Interviewer: The target is a helix-turn-helix protein from Sphingobacteriaceae, or possibly one domain of it. Its sequence is: MAKKEKKEPIYRIGAILAEQGVKKEVFAGLVGVNSGTVSEWINHKGYPEASRLPKIAEVLNVNRQLLLIETKPKEGKSPAQIKTEEKETR

The starting antibody Fv is: VH: QVQLVQSGSELKKPGASVRISCKASGYTFTRLPTNWVRQAPGQGLEWMGWIAAFISETTYAQAFTGRFVFSLDTSVNTAYLQINSLEAGDTAVYYCARDPKFGTTYFAYWGQGTLVTVSS VL: QSALTQPPSASGSPGQSVTISCTGTSSNIGGYDYVSWYQQHPGSAPKLIIYEVSKRASGVPDRFSGSKSGNTASLTVSGLQAEDEADYYCSSFTEGAGYVFGGGTKLTVL

Predicted complex (target, then binder):
């Protein structure tokens, strides 16, 4: 049998549902998808379409940026940040 | 202390329309869906659907996708059920009901019910 | 025709226990823990007694208990009192179908 491949975690929808105590099936109905689709989002086996993110944020009553897992840049700072730091270290 | 207070009973003729109100107090109206439940005389409870103001969503149960219209007036914390082209079979008590908090699956708060009688 | 099947009546004597069943399918009761029970006295609105299978609503005495096994949920009322005489409805929230109610059970205290 084929296994559903796990994807890179990008969205923290599952964490928000747990934090707010929102039942998966209630959330699914409000967004207009089935709960299996929400399970894939929670388990990082699928992503919501970007066009759904405004609705998802509205349903969860969070800023859209809170839907994303926070990360840090791998290569450090942007050119602007590097210029700012060079001024601060003089 | 959440309260749901419904409008009074109605006596209507077939073909008329009726609008039932459900005024909420004791909480922020915009987050909680308002559900409508029908109970025909001597019969059980039947979920009709719900309306959620904050996401502009309305869902009707399959049997109620025609003559039944849910609406809200958030300025007065009031939900409405309108029934158009009334039939004798619409005689029932109509309840509004709500979850205790967003995202749950049970009705902790109920209006007192509004009897609609459709008689020629 | 309700999606959830309850016996139309049940009875017991004061001080005894009665269990009311609510049978659905794997698509509702069997697949989810979103079972609720409502009590309704004549002329009154329904009142929440049990939610999420076995949790009692605020102010509900502990002689009311809920459970489920497979596709059947149960409400048990122990230590029956005259005020327990009422209609009892189970319900389930289901994906896609929303809320469904059982047909109701008239509980008589003898």
């Amino acid at each position: 049998m084929a296994k559903k491949e796990k994807k890179e975690p990008i969205y923290r929808i599952g964490a928000i549902l747990a934090e707010q105590g929102v039942k998966k099936e209630v959330f699914a109905g409000l967004v207009g998808v089935n709960s299996g689709t929400v399970s894939e989002w929670i388990n990082h086996k699928g992503y919501p379409e970007a066009s759904r993110l405004p609705k998802i944020a509205e349903v969860l009553n969070v800023n859209r940026q809170l839907l994303l897992i926070e990360t840090k840049p791998k290569e450090g700072k942007s050119p602007a940040q590097i210029k700012t730091e060079e001024k601060e270290t003089r | 202390q959440v309260q749901l207070v419904q409008s009074g009973s109605e006596l209507k003729k077939p073909g008329a329309s009726v609008r039932i109100s459900c005024k909420a107090s004791g909480y922020t109206f915009t987050r909680l869906p308002t559900n409508w439940v029908r109970q025909a005389p001597g019969q059980g409870l039947e979920w009709m659907g719900w309306i959620a103001a904050f996401i502009s969503e309305t869902t009707y149960a399959q049997a109620f996708t025609g003559r039944f219209v849910f609406s809200l007036d958030t300025s007065v914390n009031t939900a409405y059920l309108q029934i158009n082209s009334l039939e004798a079979g619409d005689t029932a008590v109509y309840y509004c009901a709500r979850d205790p908090k967003f995202g749950t699956t049970y009705f902790a708060y109920w209006g007192q019910g509004t009897l609609v009688t459709v008689s020629s | 025709q309700s999606a959830l099947t309850q016996p139309p009546s049940a009875s017991g004597s004061p001080g005894q226990s009665v269990t009311i069943s609510c049978t659905g399918t794997s698509s509702n009761i069997g697949g989810y823990d979103y079972v609720s029970w409502y009590q309704q006295h004549p002329g009154s609105a329904p009142k929440l007694i049990i939610y999420e299978v076995s949790k009692r609503a605020s102010g509900v005495p502990d002689r009311f208990s809920g459970s489920k096994s497979g596709n059947t949920a149960s409400l048990t009322v122990s230590g029956l009192q005259a005020e327990d005489e009422a209609d009892y409805y189970c319900s389930s929230f289901t994906e896609g179908a929303g809320y469904v109610f059982g047909g109701g059970t008239k509980l008589t205290v003898l």

Where do they meet?

Designer: Mainly along the target's helices and loops from Gln20 to Ser35 and from Lys55 to Asn61. Numbering is sequential along each chain, and antibody residues are marked VH or VL. None of these binders has been made or tested, so structures and outcomes alike are predictions.

Interviewer: VH Gly103 makes a backbone-to-backbone hydrogen bond with target Lys23. True or false: glycine 103 to leucine changes binding very little.

Designer: False; predicted binding deteriorates. No reliable pose emerges, so I can only suggest that this loop needs glycine's small size or flexibility.

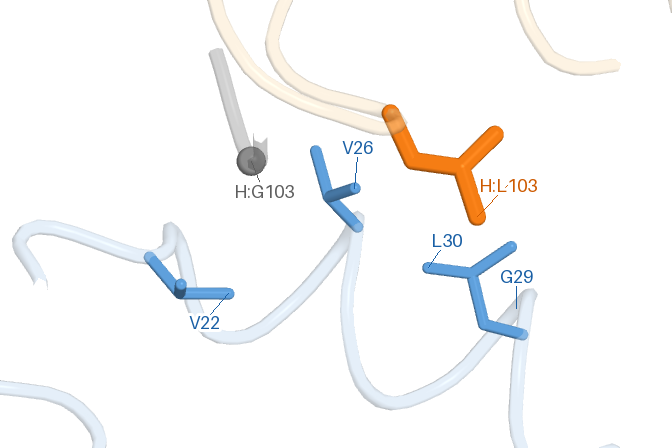
VH glycine 103 to leucine is overlaid on the parent pose, with the old residue gray, the new orange, and target Val22, Val26, Gly29 and Leu30 blue. Here and below, any dashes link polar atoms that lie close in one sampled model; the text goes by what most predictions agree on, which may be fewer bonds.

Interviewer: VL Tyr32 rests against target Glu25. What happens with tyrosine 32 to serine?

Designer: Binding is expected to weaken. The pose is uncertain, but serine is probably too small to replace the ring's contact.

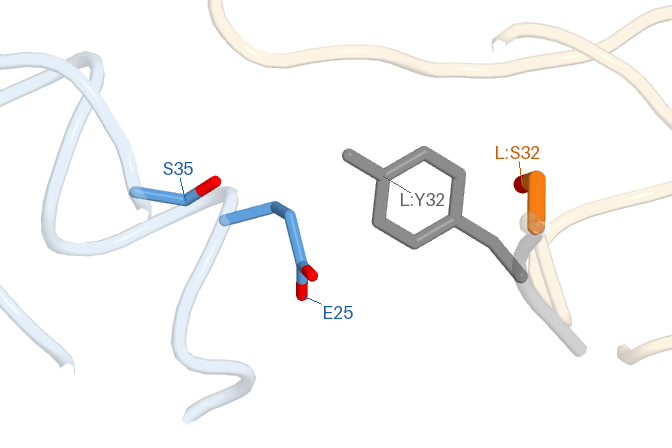
VL tyrosine 32 to serine is shown with target Glu25 and Ser35.

Interviewer: VH Pro33 has no consistent target contact. Is the proline 33 to isoleucine candidate a poorer binder?

Designer: No, it is predicted to bind better and becomes the parent sequence. The isoleucine meets target Leu30, plausibly extending the hydrophobic contact, and VH Arg31 gains a hydrogen bond to target Gln20.

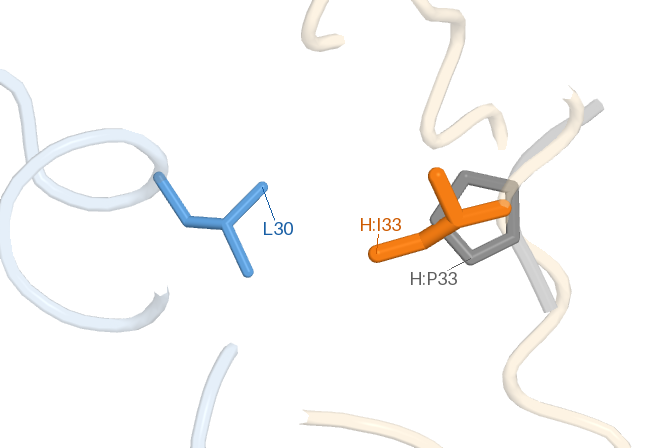
VH proline 33 to isoleucine is shown with target Leu30.

Interviewer: VH Ile55 lies against target Leu30, Lys55, Glu58 and Val59. How would isoleucine 55 to arginine fare?

Designer: Likely worse than the parent sequence, by prediction. Arginine only grazes target Glu58, although VH Phe54 picks up target Glu58 and Val59. A charged side chain seems ill suited to covering leucine and valine.

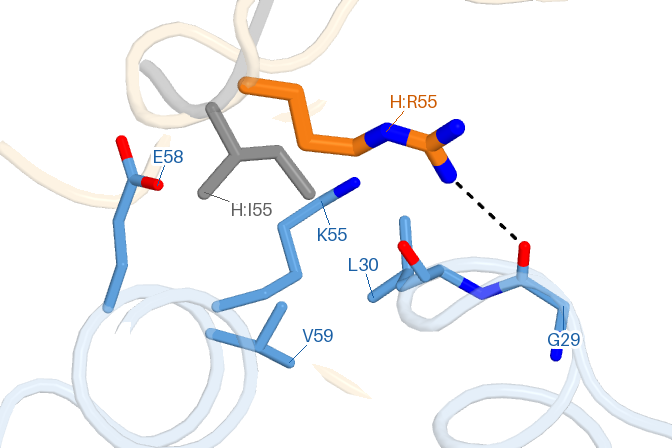
VH isoleucine 55 to arginine is shown with target Leu30, Lys55, Glu58 and Val59.

Interviewer: VL Phe93 touches target Glu25. Would I regret ordering phenylalanine 93 to proline?

Designer: Probably; predicted binding gets far worse, with no dependable pose. Proline removes the aromatic ring and may also distort the loop.

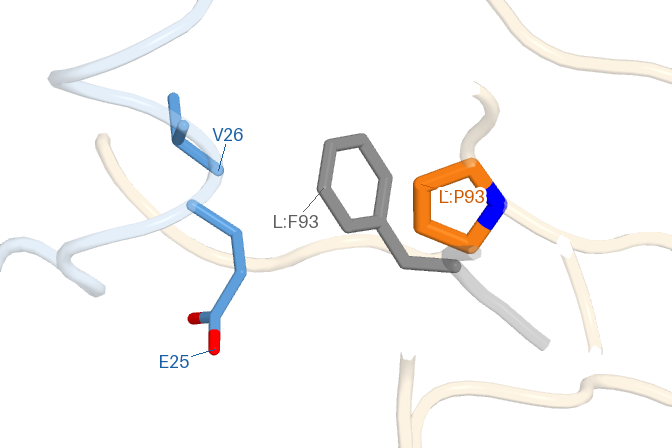
VL phenylalanine 93 to proline is shown with target Glu25 and Val26.

Interviewer: VL Tyr34 contacts target Lys23 and Glu25, hydrogen-bonding to the latter. True or false: tyrosine 34 to phenylalanine makes little difference.

Designer: False; computed binding improves, and the substitution is kept. The ring retains both contacts without the hydrogen bond, while VL Glu95 gains contact with target Glu25 and Ala28. Perhaps the hydroxyl's bond does not repay the cost of shedding water.

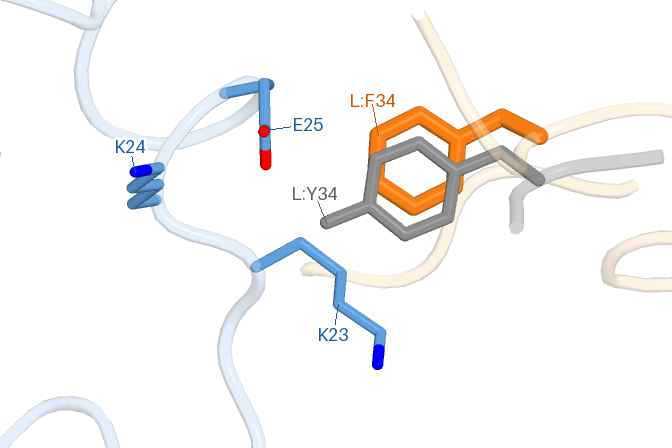
VL tyrosine 34 to phenylalanine is shown with target Lys23, Lys24 and Glu25.

Interviewer: VH Pro100 lacks steady contact, VH Lys101 hydrogen-bonds to target Gln20's backbone, and VL Phe34 touches target Lys23 and Glu25. What happens with VH proline 100 to arginine, VH lysine 101 to arginine and VL phenylalanine 34 to tyrosine?

Designer: Modelled binding declines. VH Arg101 bonds to the backbones of target Gln20 and Gly21, and the tyrosine regains its bond, but VL Phe93 and Glu95 lose some packing. This candidate alone cannot assign blame.

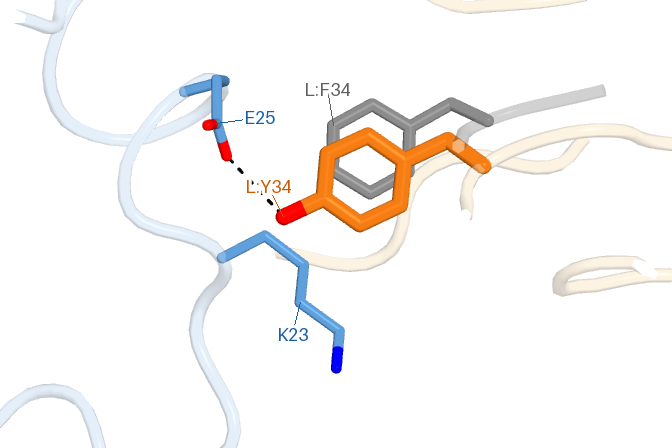
VL phenylalanine 34 to tyrosine is shown with target Lys23 and Glu25.

Interviewer: Take VH lysine 101 to arginine alone, replacing the partner of target Gln20's backbone. Is that a poorer binder?

Designer: Yes, it is predicted to be poorer. Arginine merely brushes target Gly21, and VL Phe93 and Glu95 again lose packing. The missing hydrogen bond may contribute, though the previous candidate suffers even with it.

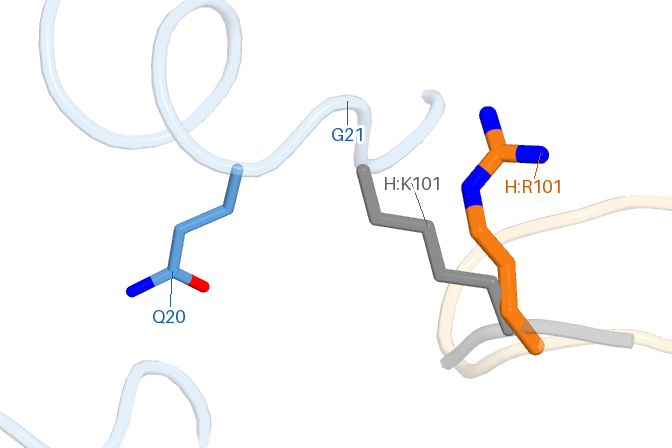
VH lysine 101 to arginine is shown with target Gln20 and Gly21.

Interviewer: VH Ile55 covers target Leu30, Glu58 and Val59, VH Glu57 forms a salt bridge with target Lys55, and VL Phe34 meets target Lys23 and Glu25. How would VH isoleucine 55 to methionine, VH glutamate 57 to glutamine and VL phenylalanine 34 to tyrosine fare together?

Designer: The prediction is worse than for the parent sequence. Methionine trades target Leu30 for Lys55, glutamine bonds to target Leu30's backbone, and tyrosine bonds to target Glu25. Losing the salt bridge may hurt, but that effect is not isolated.

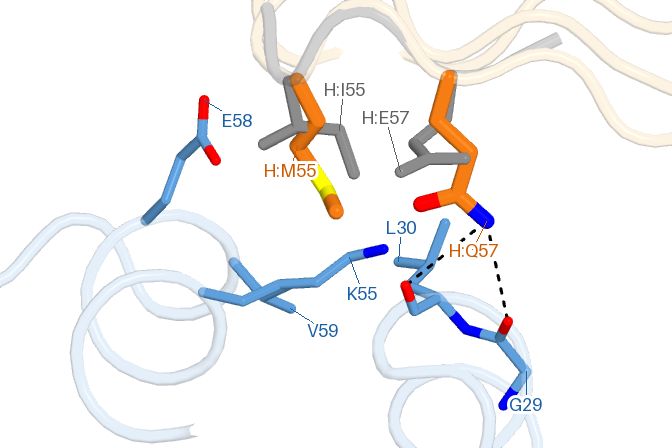
VH isoleucine 55 to methionine and glutamate 57 to glutamine are shown with target Leu30, Lys55, Glu58 and Val59.

Interviewer: VH Lys101 bonds to target Gln20, VL Phe93 touches target Glu25 and Val26, and VL Glu95 touches target Glu25 and Ala28 while bonding to Ser35. Would I regret combining VH lysine 101 to asparagine, VL phenylalanine 93 to tyrosine and VL glutamate 95 to aspartate?

Designer: Probably; computed binding worsens. Tyrosine adds a bond to target Glu25's backbone, but asparagine loses steady contact and aspartate keeps only target Ser35. The shorter side chains may lack reach.

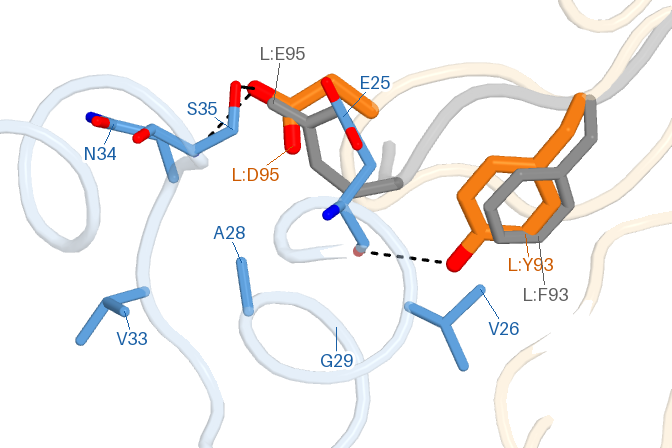
VL glutamate 95 to aspartate and phenylalanine 93 to tyrosine are shown with target Glu25, Val26, Ala28 and Ser35.

Interviewer: VH Pro100 makes no lasting target contact. True or false: proline 100 to arginine alone hardly changes binding.

Designer: False; predicted binding deteriorates. Arginine finds no steady partner either, and VL Glu95 loses target Glu25 and Ala28. The effect is presumably indirect.

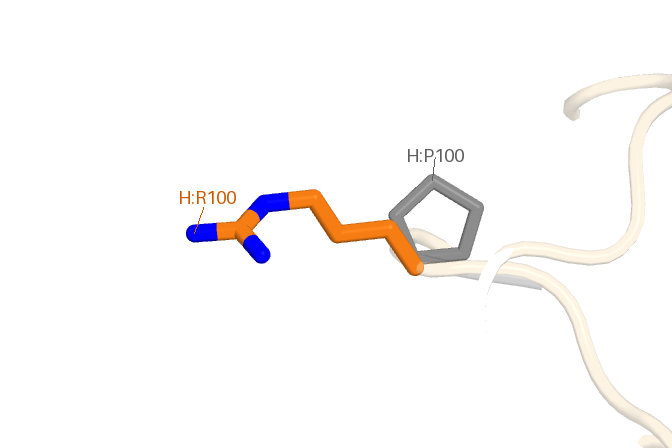
VH proline 100 to arginine is shown with no target residue close enough to draw.

Interviewer: VL Phe93 sits against target Glu25 and Val26. What happens with just phenylalanine 93 to tyrosine?

Designer: Binding is expected to worsen. Both contacts persist, VH Phe102 gains target Val59, and VL Glu95 loses target Ala28. These shifts offer no clear explanation.

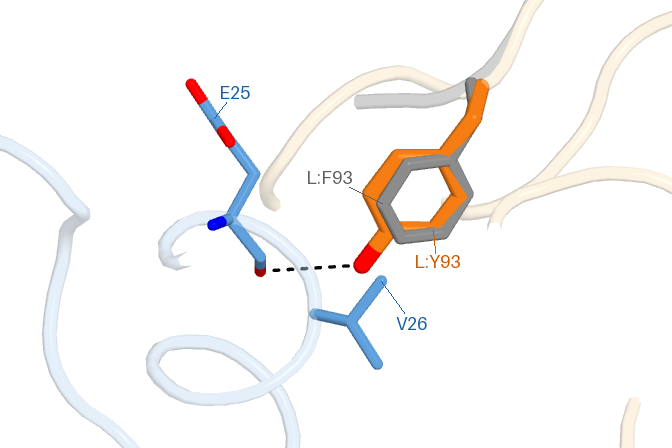
VL phenylalanine 93 to tyrosine is shown with target Glu25 and Val26.

Interviewer: VH Ile55 still covers the patch around target Val59, VH Glu57 pairs with target Lys55, and VL Phe34 touches target Lys23 and Glu25. Do VH isoleucine 55 to arginine, VH glutamate 57 to glutamine and VL phenylalanine 34 to leucine make a poorer binder?

Designer: Yes, far poorer by prediction, and without a trustworthy pose. Giving up a hydrophobic contact, a salt bridge and an aromatic ring together is plausibly too much.

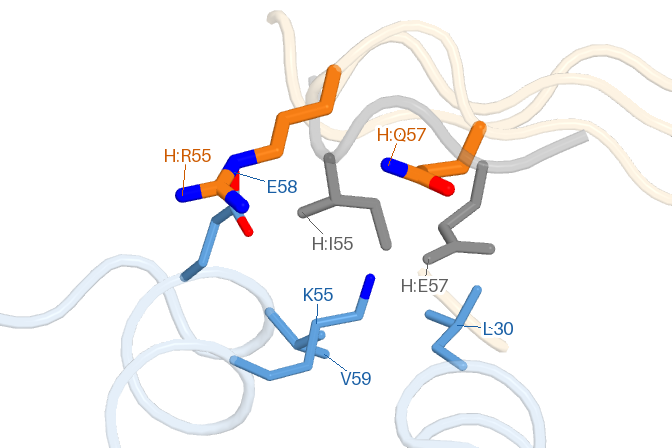
VH isoleucine 55 to arginine and glutamate 57 to glutamine are overlaid on the parent pose with target Leu30, Lys55, Glu58 and Val59.

Interviewer: VH Leu32 lacks steady contact, VH Ile33 now just skims target Leu30, and VL Phe34 meets target Lys23 and Glu25. How would VH leucine 32 to phenylalanine, VH isoleucine 33 to proline and VL phenylalanine 34 to tyrosine fare?

Designer: Likely worse than the parent sequence, as modelled. Neither new VH residue holds a contact, tyrosine bonds to target Glu25, and VH Ser56 gains bonds to target Glu58 while VH Arg31 and Ile55 lose contacts. Undoing two favorable substitutions probably explains the decline.

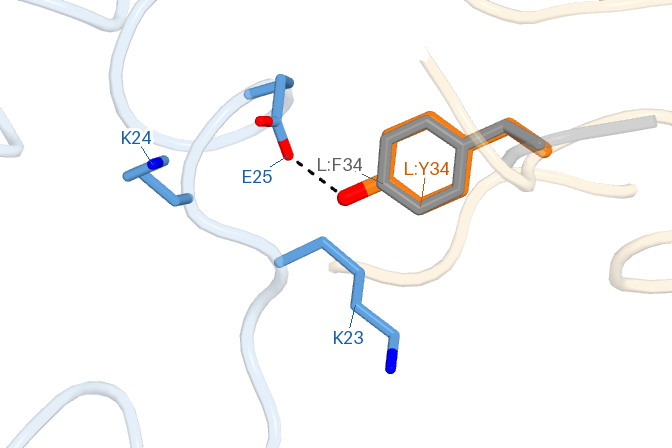
VL phenylalanine 34 to tyrosine is shown with target Lys23, Lys24 and Glu25.

Interviewer: VH Pro100 and VL Gly98 have no steady target partners, while VH Lys101 bonds to target Gln20's backbone. Would I regret ordering VH proline 100 to arginine, VH lysine 101 to arginine and VL glycine 98 to methionine?

Designer: No, predicted binding improves, and all three are kept. Only VH Arg101 makes steady contact, bonding to target Gly21's backbone, and some packing is lost elsewhere, so contacts do not explain the gain. Each arginine alone is unfavorable, but methionine never appears alone, so credit goes to the combination.

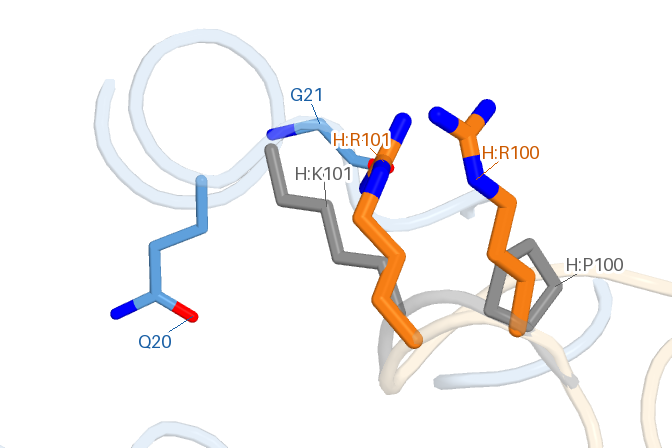
VH lysine 101 to arginine and proline 100 to arginine are shown with target Gln20 and Gly21.

Interviewer: Which candidate is best overall?

Designer: That one, carrying VH Ile33, Arg100 and Arg101 with VL Phe34 and Met98. It has a confidently modelled interface and is predicted to bind far better than the start: VH: QVQLVQSGSELKKPGASVRISCKASGYTFTRLITNWVRQAPGQGLEWMGWIAAFISETTYAQAFTGRFVFSLDTSVNTAYLQINSLEAGDTAVYYCARDRRFGTTYFAYWGQGTLVTVSS VL: QSALTQPPSASGSPGQSVTISCTGTSSNIGGYDFVSWYQQHPGSAPKLIIYEVSKRASGVPDRFSGSKSGNTASLTVSGLQAEDEADYYCSSFTEGAMYVFGGGTKLTVL

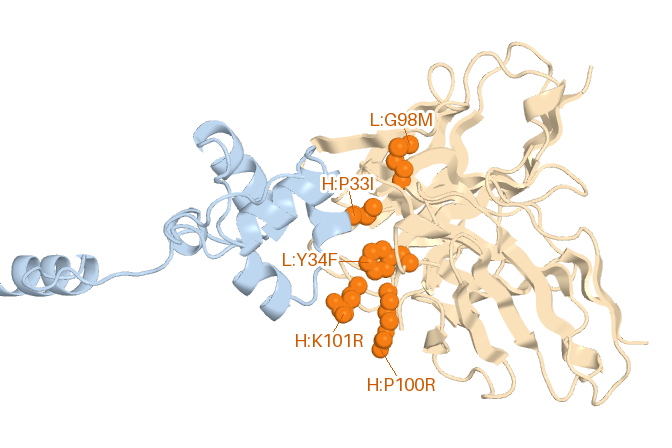
The final complex shows the target pale blue, the binder pale orange and the substituted side chains as orange spheres.

Interviewer: What does this target want from a binder?

Designer: The predictions favor hydrophobic cover for target Leu30 and its neighbors, from VH Ile33, Trp50, Ile55 and Phe102. Around target Glu25 they favor aromatic rings: tyrosine at VL 32, and phenylalanine over tyrosine at VL 34 and 93. Salt bridges join VH Glu57 to target Lys55 and VL Glu52 to target Lys23, while VH Arg31, Arg101 and Gly103 and VL Glu95 hydrogen-bond to the target's backbone.

They argue against removing those rings, or putting leucine at VH 103 or arginine at VH 55. Arginines at VH 100 and 101 are favored only together, alongside VL Met98 and Phe34.